Researcher: Which surface does this antibody Fv cover on its target, a helix-turn-helix domain-containing protein from Paenibacillaceae?

Target: MRYYTLSEVANKLTKASRNMLVTQERVWHWIEKEGLHAERVPDNIRVGTRPYLIAESDLISFLQEKGWNVDLIFPA

Starting design: VH: QVQLQQSGAELARPGASVKLSCKATGYTDTDLEIQWVKQRPGQGMEWIGAILIGTGKTRYTQKFKGKATLTADKSSSTAFMQLRSLASEDSAVYYCARPNDPALLYNFDYWGQGTTLTVSS VL: QAVVTQESALTTSPGETVTLTCRSSTGAIATSDIVNWVQEKPDHLFTGLIGGTTNRVPGVPARFSGSLIGDKAALTITGAQTEDEAIYFCALFVDGTVVFGGGTKLTVL

Here is the predicted structure of the unmutated complex.
């Protein structure tokens, strides 16, 4: 199973978009307030600014429900 | 310049079928979404559904399942909508639209000129 | 079944700033939601203004901007022009379908 840091999600979505900047803070807000599931990791494990990893299946499900083109963003 | 060119006006009798087209030009992307919208005079806008031209994947509003069938010809970048069992309530202007950003579906950034369908006895 | 609600009519004057709103019956419109704003002018002329809630379509004048305000999406016209007199629709992808608002008739006097 592929996992992403918040930075990796933000960068992936920003690169896939023509006109949208997705920030780590926006991804964090999705986790805290808008239903993006993420696994909290122990504080002694470095995964960037925030202690979360997001499973690819959870990310795809969230983005698809919100209208992102997951087939383009996550090609087979 | 992005352009969506729709087929010409249609006149049909009740119970007939019609096939409307929407040709996309000026695109460099391979994964294009075309959406279809219905507007009757003095009425709001109704989303019919969408098709990804590259894969043929479709999505419909429940009301239009069984009424509308969306297909595409990838080689000509043309989407089609067939409306069956026509009735007077199918008289409307039908639009196609597409997103500017291929990463975001269900956006209405560019519009075709519309196709008027009249269903008369 | 989601319902998207807009003001039925608003009046402004040239040079004024006006804000149109878009509310969903399913709850607050959030940063992960995708909102569209579309302009209809006479003779069925439809023009996309804003996609992805905030992204101006290329070629749309800079006076048009999209945002979230409280629980609602908003289209703001900063310095309205007489040619901005039109009907404005918002659209929201919710529960697997697109739902359009009823449209706001903007009059510029």
């Amino acid at each position: 199973m592929r996992y992403y840091t918040l930075s990796e999600v933000a960068n992936k979505l920003t690169k896939a978009s023509r006109n949208m900047l997705v920030t780590q803070e926006r991804v964090w807000h999705w986790i805290e307030k808008e239903g993006l599931h993420a696994e909290r990791v122990p504080d002694n494990i470095r995964v960037g600014t925030r202690p979360y990893l997001i499973a690819e299946s959870d990310l795809i499900s969230f983005l698809q429900e919100k209208g992102w083109n997951v087939d383009l963003i996550f090609p087979a | 310049q992005v352009q969506l060119q729709q087929s010409g006006a249609e006149l049909a009798r009740p119970g007939a079928s019609v096939k409307l087209s929407c040709k996309a030009t000026g695109y460099t992307d391979t994964d294009l979404e075309i959406q279809w919208v219905k507007q009757r005079p003095g009425q709001g806008m109704e989303w019919i559904g969408a098709i990804l031209i590259g894969t043929g994947k479709t999505r419909y509003t429940q009301k239009f399942k069984g009424k509308a069938t969306l297909t595409a010809d990838k080689s000509s970048s043309t989407a089609f909508m067939q409306l069956r069992s026509l009735a007077s309530e199918d008289s409307a202007v039908y639009y196609c639209a597409r997103p500017n950003d291929p990463a975001l579906l269900y956006n209405f950034d560019y519009w075709g000129q519309g196709t008027t369908l009249t269903v008369s006895s | 079944q989601a319902v998207v609600t807009q003001e039925s009519a608003l009046t402004t004057s040239p040079g004024e700033t006006v804000t149109l709103t878009c509310r969903s019956s399913t709850g607050a419109i959030a940063t992960s939601d995708i909102v569209n704003w579309v302009q209809e002018k006479p003779d069925h002329l439809f023009t996309g203004l804003i996609g992805g809630t905030t992204n101006r379509v290329p070629g749309v004048p800079a006076r048009f901007s999209g945002s979230l305000i409280g629980d609602k999406a908003a289209l703001t016209i900063t310095g309205a022009q007489t040619e901005d007199e039109a009907i404005y629709f918002c659209a929201l992808f919710v529960d697997g379908t697109v739902v359009f608002g009823g449209g706001t008739k903007l009059t510029v006097l």

Modeller: It covers helices and adjoining loops, where hydrophobic side chains lie among charged ones. Every structure and binding outcome here is computed rather than measured. H: and L: mark the antibody's heavy and light chains, target residues have no prefix, and numbering is sequential along each chain.

Researcher: Which binds more strongly, the starting design or a mutant with valine in place of H:Ala103?

Modeller: Neither; they are predicted to be equivalent, so alanine stays. In CDR-H3, valine extends the packing from Ala16 to Ser17, Trp68, Leu72 and Ile73, but H:Asp101 loses its hydrogen bond to Ser17, perhaps offsetting that gain.

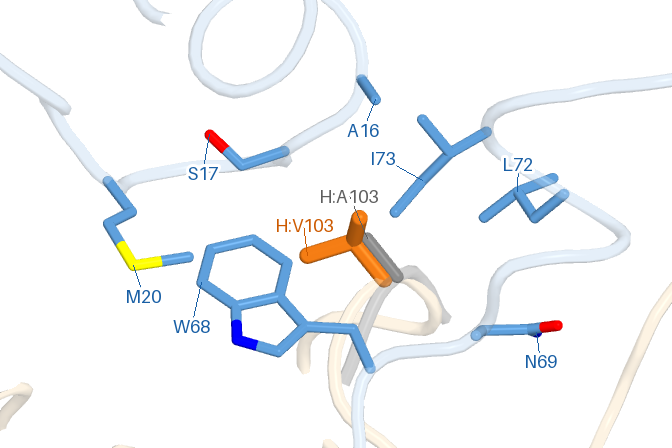
Valine in place of H:Ala103 near Ala16 and Trp68, with the old side chain gray, the new orange and target residues blue. Only one of the repeated predictions is pictured each time, with dashes for its possible hydrogen bonds; the description keeps to bonds found in a majority of the models.

Researcher: Is binding lower or higher with aspartate in place of L:Thr31?

Modeller: Higher, by prediction, so this becomes the parent for further changes. The CDR-L1 residue still hydrogen-bonds to Trp30 and gains a salt bridge with Arg26, which apparently outweighs repulsion from nearby Glu34.

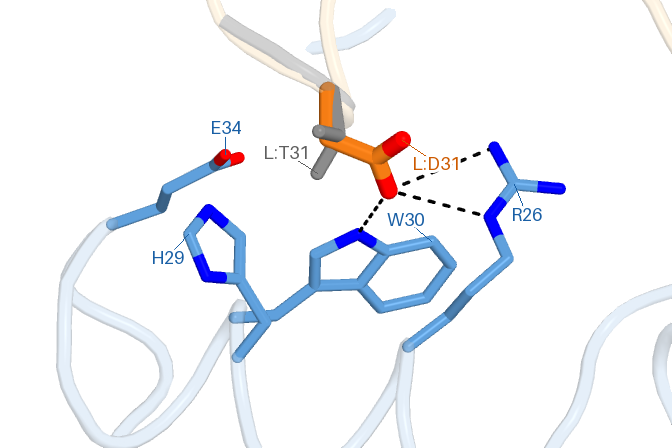
Aspartate in place of L:Thr31, with Arg26, Trp30 and Glu34.

Researcher: Does valine in place of H:Ala103, with leucines in place of L:Ser32 and L:Ile34, help or hurt?

Modeller: It hurts predicted binding badly. L:Leu32 packs more widely but cannot make serine's side-chain hydrogen bonds to Glu34 and Lys66, and the L:Asp33 salt bridge to Lys66 disappears. Valine alone is neutral in the starting design, so suspicion falls on the light-chain changes.

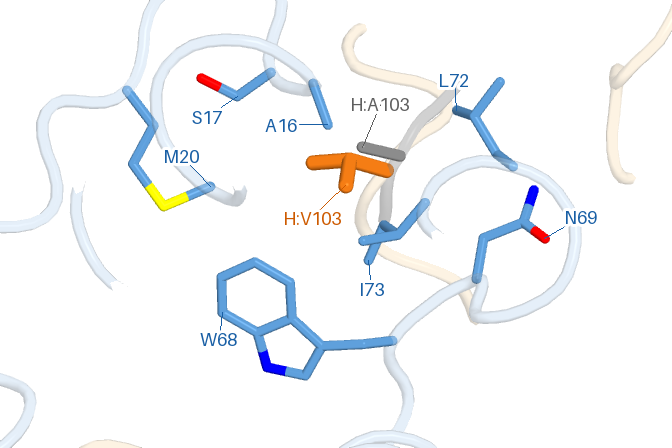
Valine in place of H:Ala103, with Ala16, Trp68 and Ile73.

Researcher: Does binding rise with glutamate in place of H:Asn100, threonine in place of H:Leu105 and tryptophan in place of L:Asp31?

Modeller: No, it is predicted to fall sharply. Glutamate gains a salt bridge to Arg18, but threonine loses leucine's packing against Trp68, and tryptophan gives up the bonds to Arg26, Trp30 and Glu34. Either loss could matter.

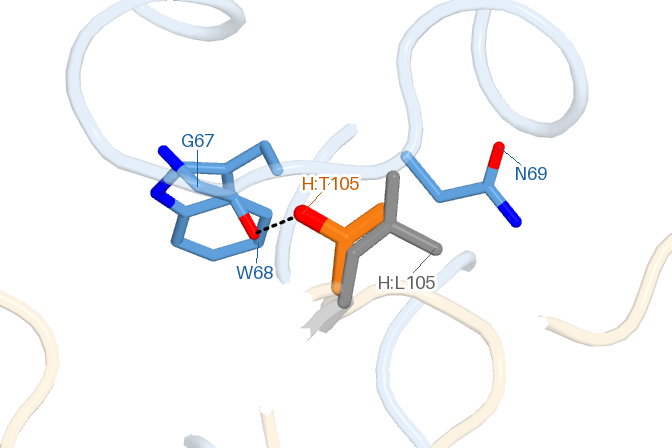
Threonine in place of H:Leu105, with Gly67, Trp68 and Asn69.

Researcher: How does the parent rank against methionine in place of H:Asp101, arginine in place of L:Asp33 and leucine in place of L:Asn55?

Modeller: The parent is predicted to bind more strongly. Methionine drops the hydrogen bonds to Ser17 and Arg18. Arginine pairs with Glu65 but puts positive charge beside Lys66, aspartate's former partner. Leucine keeps the Asn19 contact.

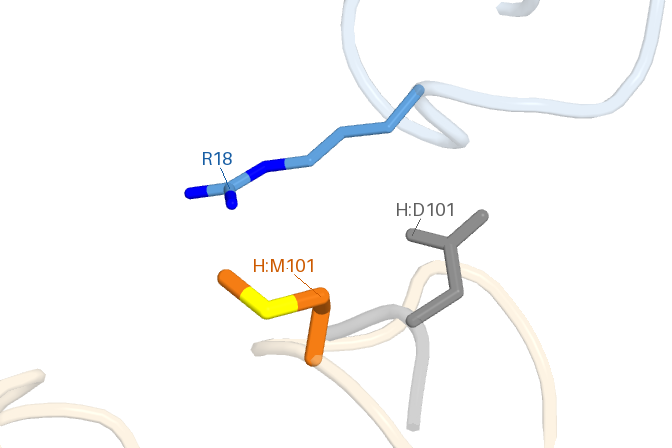
Methionine in place of H:Asp101 beside Arg18, with the parent laid onto the mutant's pose.

Researcher: Is binding lower or higher with methionine in place of L:Ser32, glutamate in place of L:Asp33 and glutamine in place of L:Phe93?

Modeller: Much lower, as modelled. Methionine holds none of serine's contacts, and glutamate turns from Lys66 to Arg26, which L:Asp31 releases. Glutamine trades packing for a hydrogen bond to the Glu65 backbone. CDR-L1 seems to slip out of register.

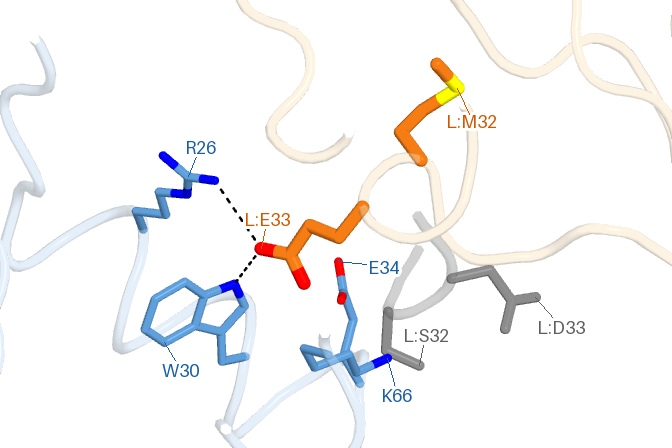
Methionine and glutamate in place of L:Ser32 and L:Asp33 near Arg26 and Lys66, with the parent laid onto the mutant's pose.

Researcher: Do phenylalanine in place of H:Leu52, threonine in place of L:Ala30 and isoleucine in place of L:Thr53 help or hurt?

Modeller: They hurt greatly in the prediction. Threonine gains a hydrogen bond to Glu34, but L:Asp31 and L:Ser32 lose their backbone bonds to it, and the Arg26 salt bridge goes. The other two have little or no target contact, suggesting a disturbed CDR-L1.

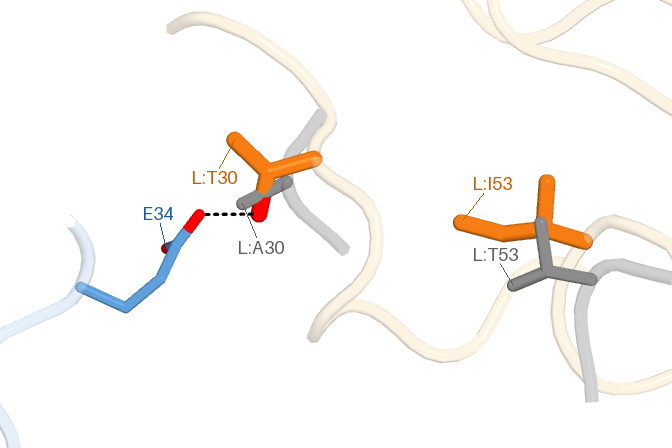
Threonine and isoleucine in place of L:Ala30 and L:Thr53, with Glu34.

Researcher: Does binding rise with aspartate in place of H:Ala103?

Modeller: No, predicted binding falls steeply. The mutant's placement is too uncertain to read contacts from. Alanine nestles against Ala16 and Trp68, where burying a charge is probably costly.

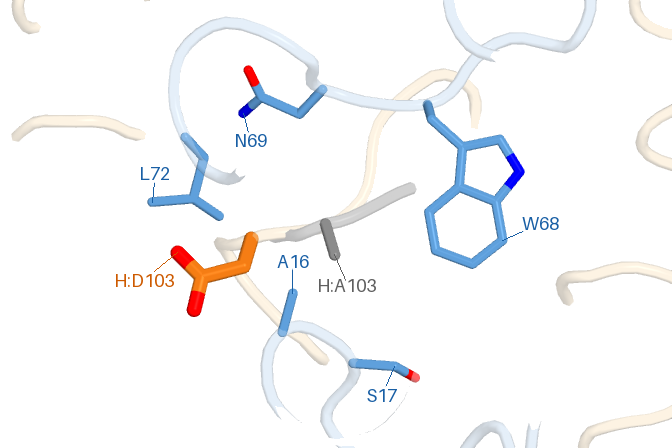
Aspartate in place of H:Ala103, laid onto the parent's pose near Ala16 and Trp68.

Researcher: Rank the parent against tyrosine in place of H:Asp29, glutamate in place of L:Asp31 and isoleucine in place of L:Asp33.

Modeller: The parent is computed to bind far more strongly. Tyrosine adds packing against Arg18, and glutamate preserves aspartate's contacts. Isoleucine forfeits the Lys66 salt bridge, the likeliest cause, though it is not isolated.

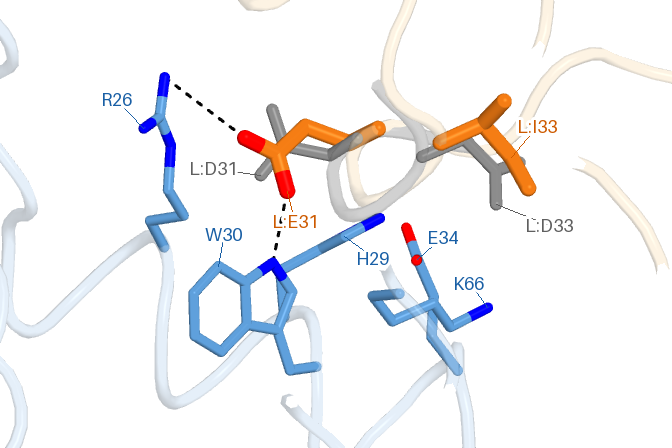
Glutamate and isoleucine in place of L:Asp31 and L:Asp33, with Arg26 and Lys66.

Researcher: Is binding lower or higher with glutamates in place of L:Asp31 and L:Asp33, and isoleucine in place of L:Ser32?

Modeller: Lower, by prediction. Both salt bridges survive, but isoleucine lacks the hydroxyl that bonds to Glu34 and Lys66. CDR-H3 also loses hydrogen bonds to Ser17 and Arg18, so keeping the charges appears insufficient.

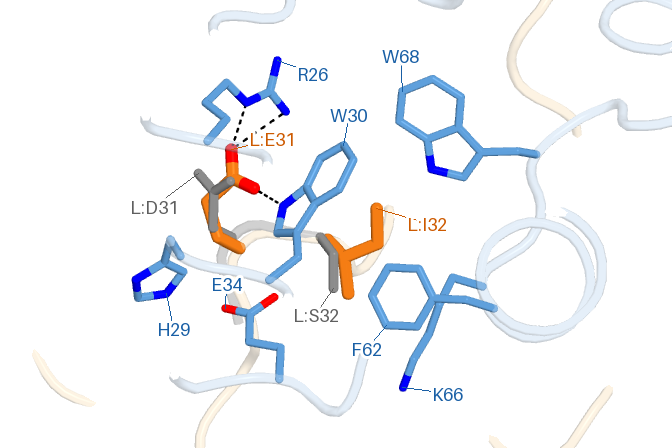
Glutamate and isoleucine in place of L:Asp31 and L:Ser32, with Arg26, Glu34 and Lys66.

Researcher: Do proline in place of H:Glu33, tyrosine in place of H:Asn100 and valine in place of H:Ala103 help or hurt?

Modeller: They help predicted binding, and this mutant becomes the parent. Tyrosine swaps a side-chain hydrogen bond to Arg18 for packing, valine reaches Leu72 and Ile73, and position H:33 stays clear of the target. Better packing may contribute, but no single change can take the credit.

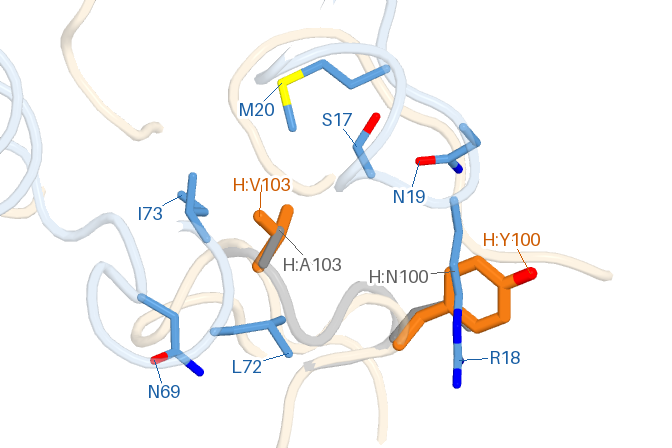
Tyrosine and valine in place of H:Asn100 and H:Ala103, with Arg18, Leu72 and Ile73.

Researcher: Does binding rise with proline in place of H:Leu105?

Modeller: No, it is predicted to stay flat, and the parent stands. Proline has no amide hydrogen for leucine's backbone bond to Gly67, but it still rests against Trp68 and Asn69. A stiffer loop may compensate.

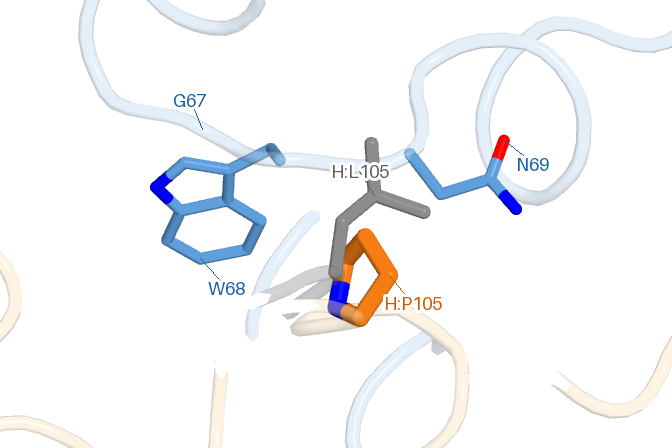
Proline in place of H:Leu105, with Gly67, Trp68 and Asn69.

Researcher: Rank the parent against alanine in place of H:Val103, leucine in place of H:Phe108 and threonine in place of L:Asp31.

Modeller: They look equivalent in the prediction, so the parent stays. Packing against Leu72 and Ile73 goes, as do salt bridges to Arg26 and Asp71, while H:Asp101 regains its Ser17 bond. Position H:108 has no lasting target contact. The contacts don't explain the tie.

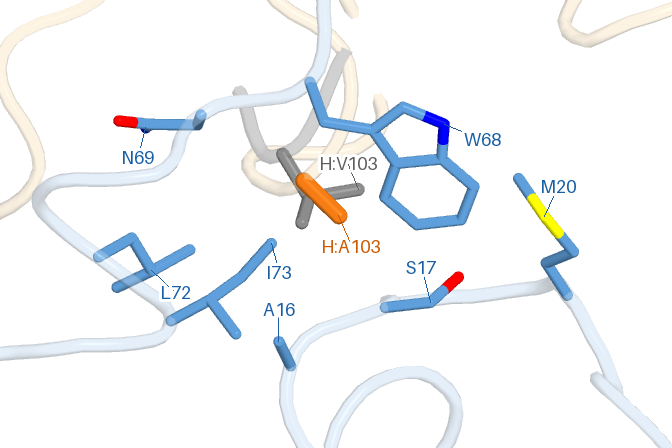
Alanine in place of H:Val103, with Ala16, Leu72 and Ile73.

Researcher: Is binding lower or higher with serine in place of L:Thr54?

Modeller: Neither; modelled binding is essentially the same, and the parent is kept. Neither residue engages the target from this CDR-L2 position.

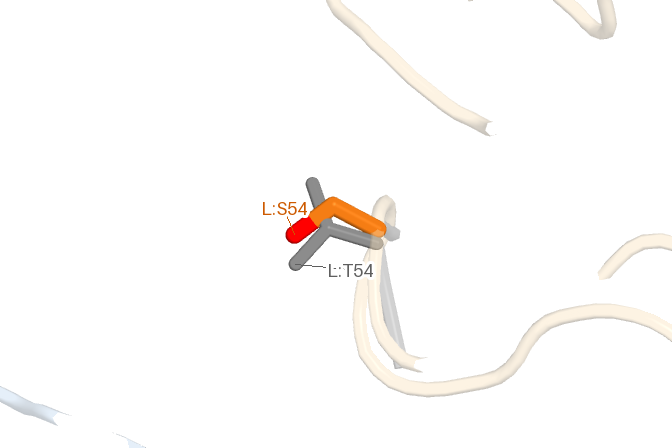
Serine in place of L:Thr54, with no target residue close enough to draw.

Researcher: Does lysine in place of L:Asp95 help or hurt?

Modeller: Neither, by prediction, so the parent is unchanged. This CDR-L3 charge reversal lies off the interface, although L:Ile34 loses its contact with Gly67.

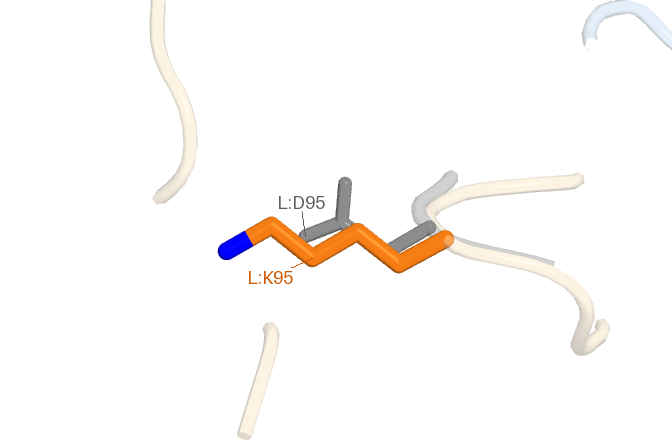
Lysine in place of L:Asp95, with no target residue close enough to draw.

Researcher: Does binding rise on combining proline in place of H:Leu105, serine in place of L:Thr54 and lysine in place of L:Asp95?

Modeller: Yes, predicted binding rises, making this the parent. Proline again keeps its packing without the Gly67 bond, and the other two remain off the target. L:Ser32 gains a backbone hydrogen bond to Trp68, while H:Pro102 loses one to Asn69. That hardly explains why three individually neutral changes help together.

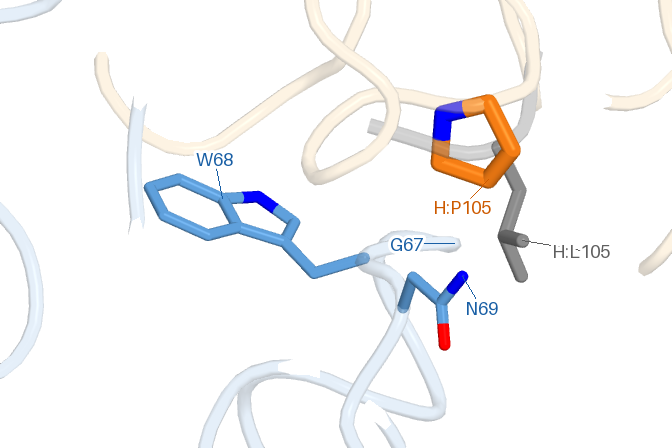
Proline in place of H:Leu105, beside Gly67, Trp68 and Asn69.

Researcher: How does the parent rank against asparagine in place of H:Asp101, valine in place of L:Ser32 and leucine in place of L:Phe93?

Modeller: The parent is expected to bind far more strongly. Valine loses serine's side-chain bonds to Glu34 and Lys66, and leucine only grazes Lys66 and Gly67, where phenylalanine packs. Asparagine keeps the bond to the Arg18 backbone, so the light-chain losses look more suspect.

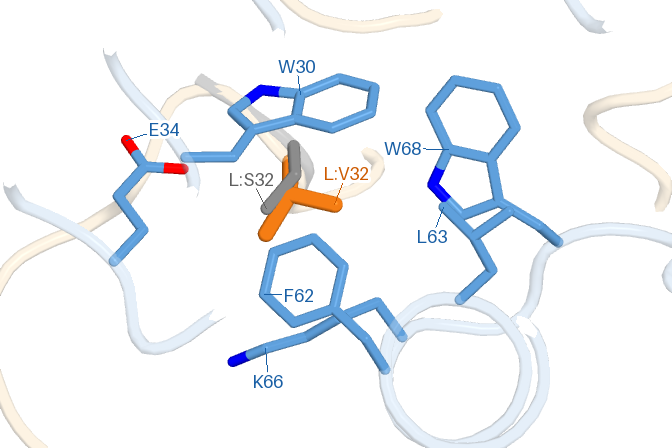
Valine in place of L:Ser32, with Trp30, Glu34 and Lys66.

Researcher: Which design comes out best?

Modeller: The current parent, predicted to bind far better than the start. It carries H:Pro33, H:Tyr100, H:Val103, H:Pro105, L:Asp31, L:Ser54 and L:Lys95.

Final design: VH: QVQLQQSGAELARPGASVKLSCKATGYTDTDLPIQWVKQRPGQGMEWIGAILIGTGKTRYTQKFKGKATLTADKSSSTAFMQLRSLASEDSAVYYCARPYDPVLPYNFDYWGQGTTLTVSS VL: QAVVTQESALTTSPGETVTLTCRSSTGAIADSDIVNWVQEKPDHLFTGLIGGTSNRVPGVPARFSGSLIGDKAALTITGAQTEDEAIYFCALFVKGTVVFGGGTKLTVL

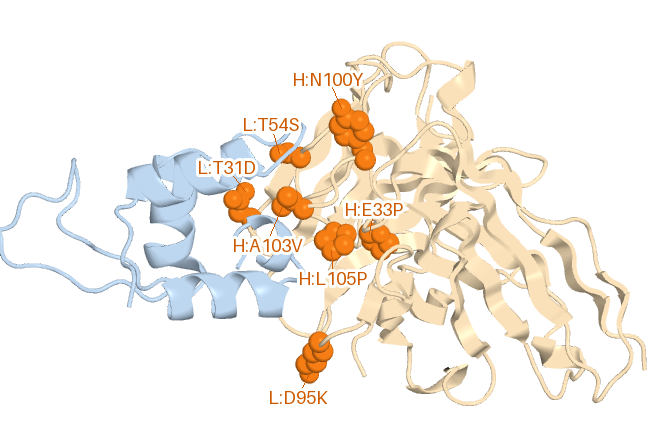
The final complex, with the target pale blue, the binder pale orange and changed side chains as orange spheres.

Researcher: What does this target want from a binder?

Modeller: The predictions favor an interface carried by CDR-L1 and CDR-H3. In CDR-L1, that means short polar side chains: aspartate at L:31 for Arg26, though threonine can serve, serine at L:32 for Glu34 and Lys66, and aspartate at L:33 for Lys66. Nearby, L:Phe93 covers Gly67.

In CDR-H3, they favor H:Tyr100 and H:Asp101 against Arg18, then nonpolar residues from H:102 to H:105 over Ala16, Trp68, Leu72 and Ile73, with alanine or valine at H:103.

They disfavor aspartate at H:103 and, judging only from combined changes, hydrophobic replacements at L:31 to L:33. Extra packing there does not appear to repay lost hydrogen bonds and salt bridges.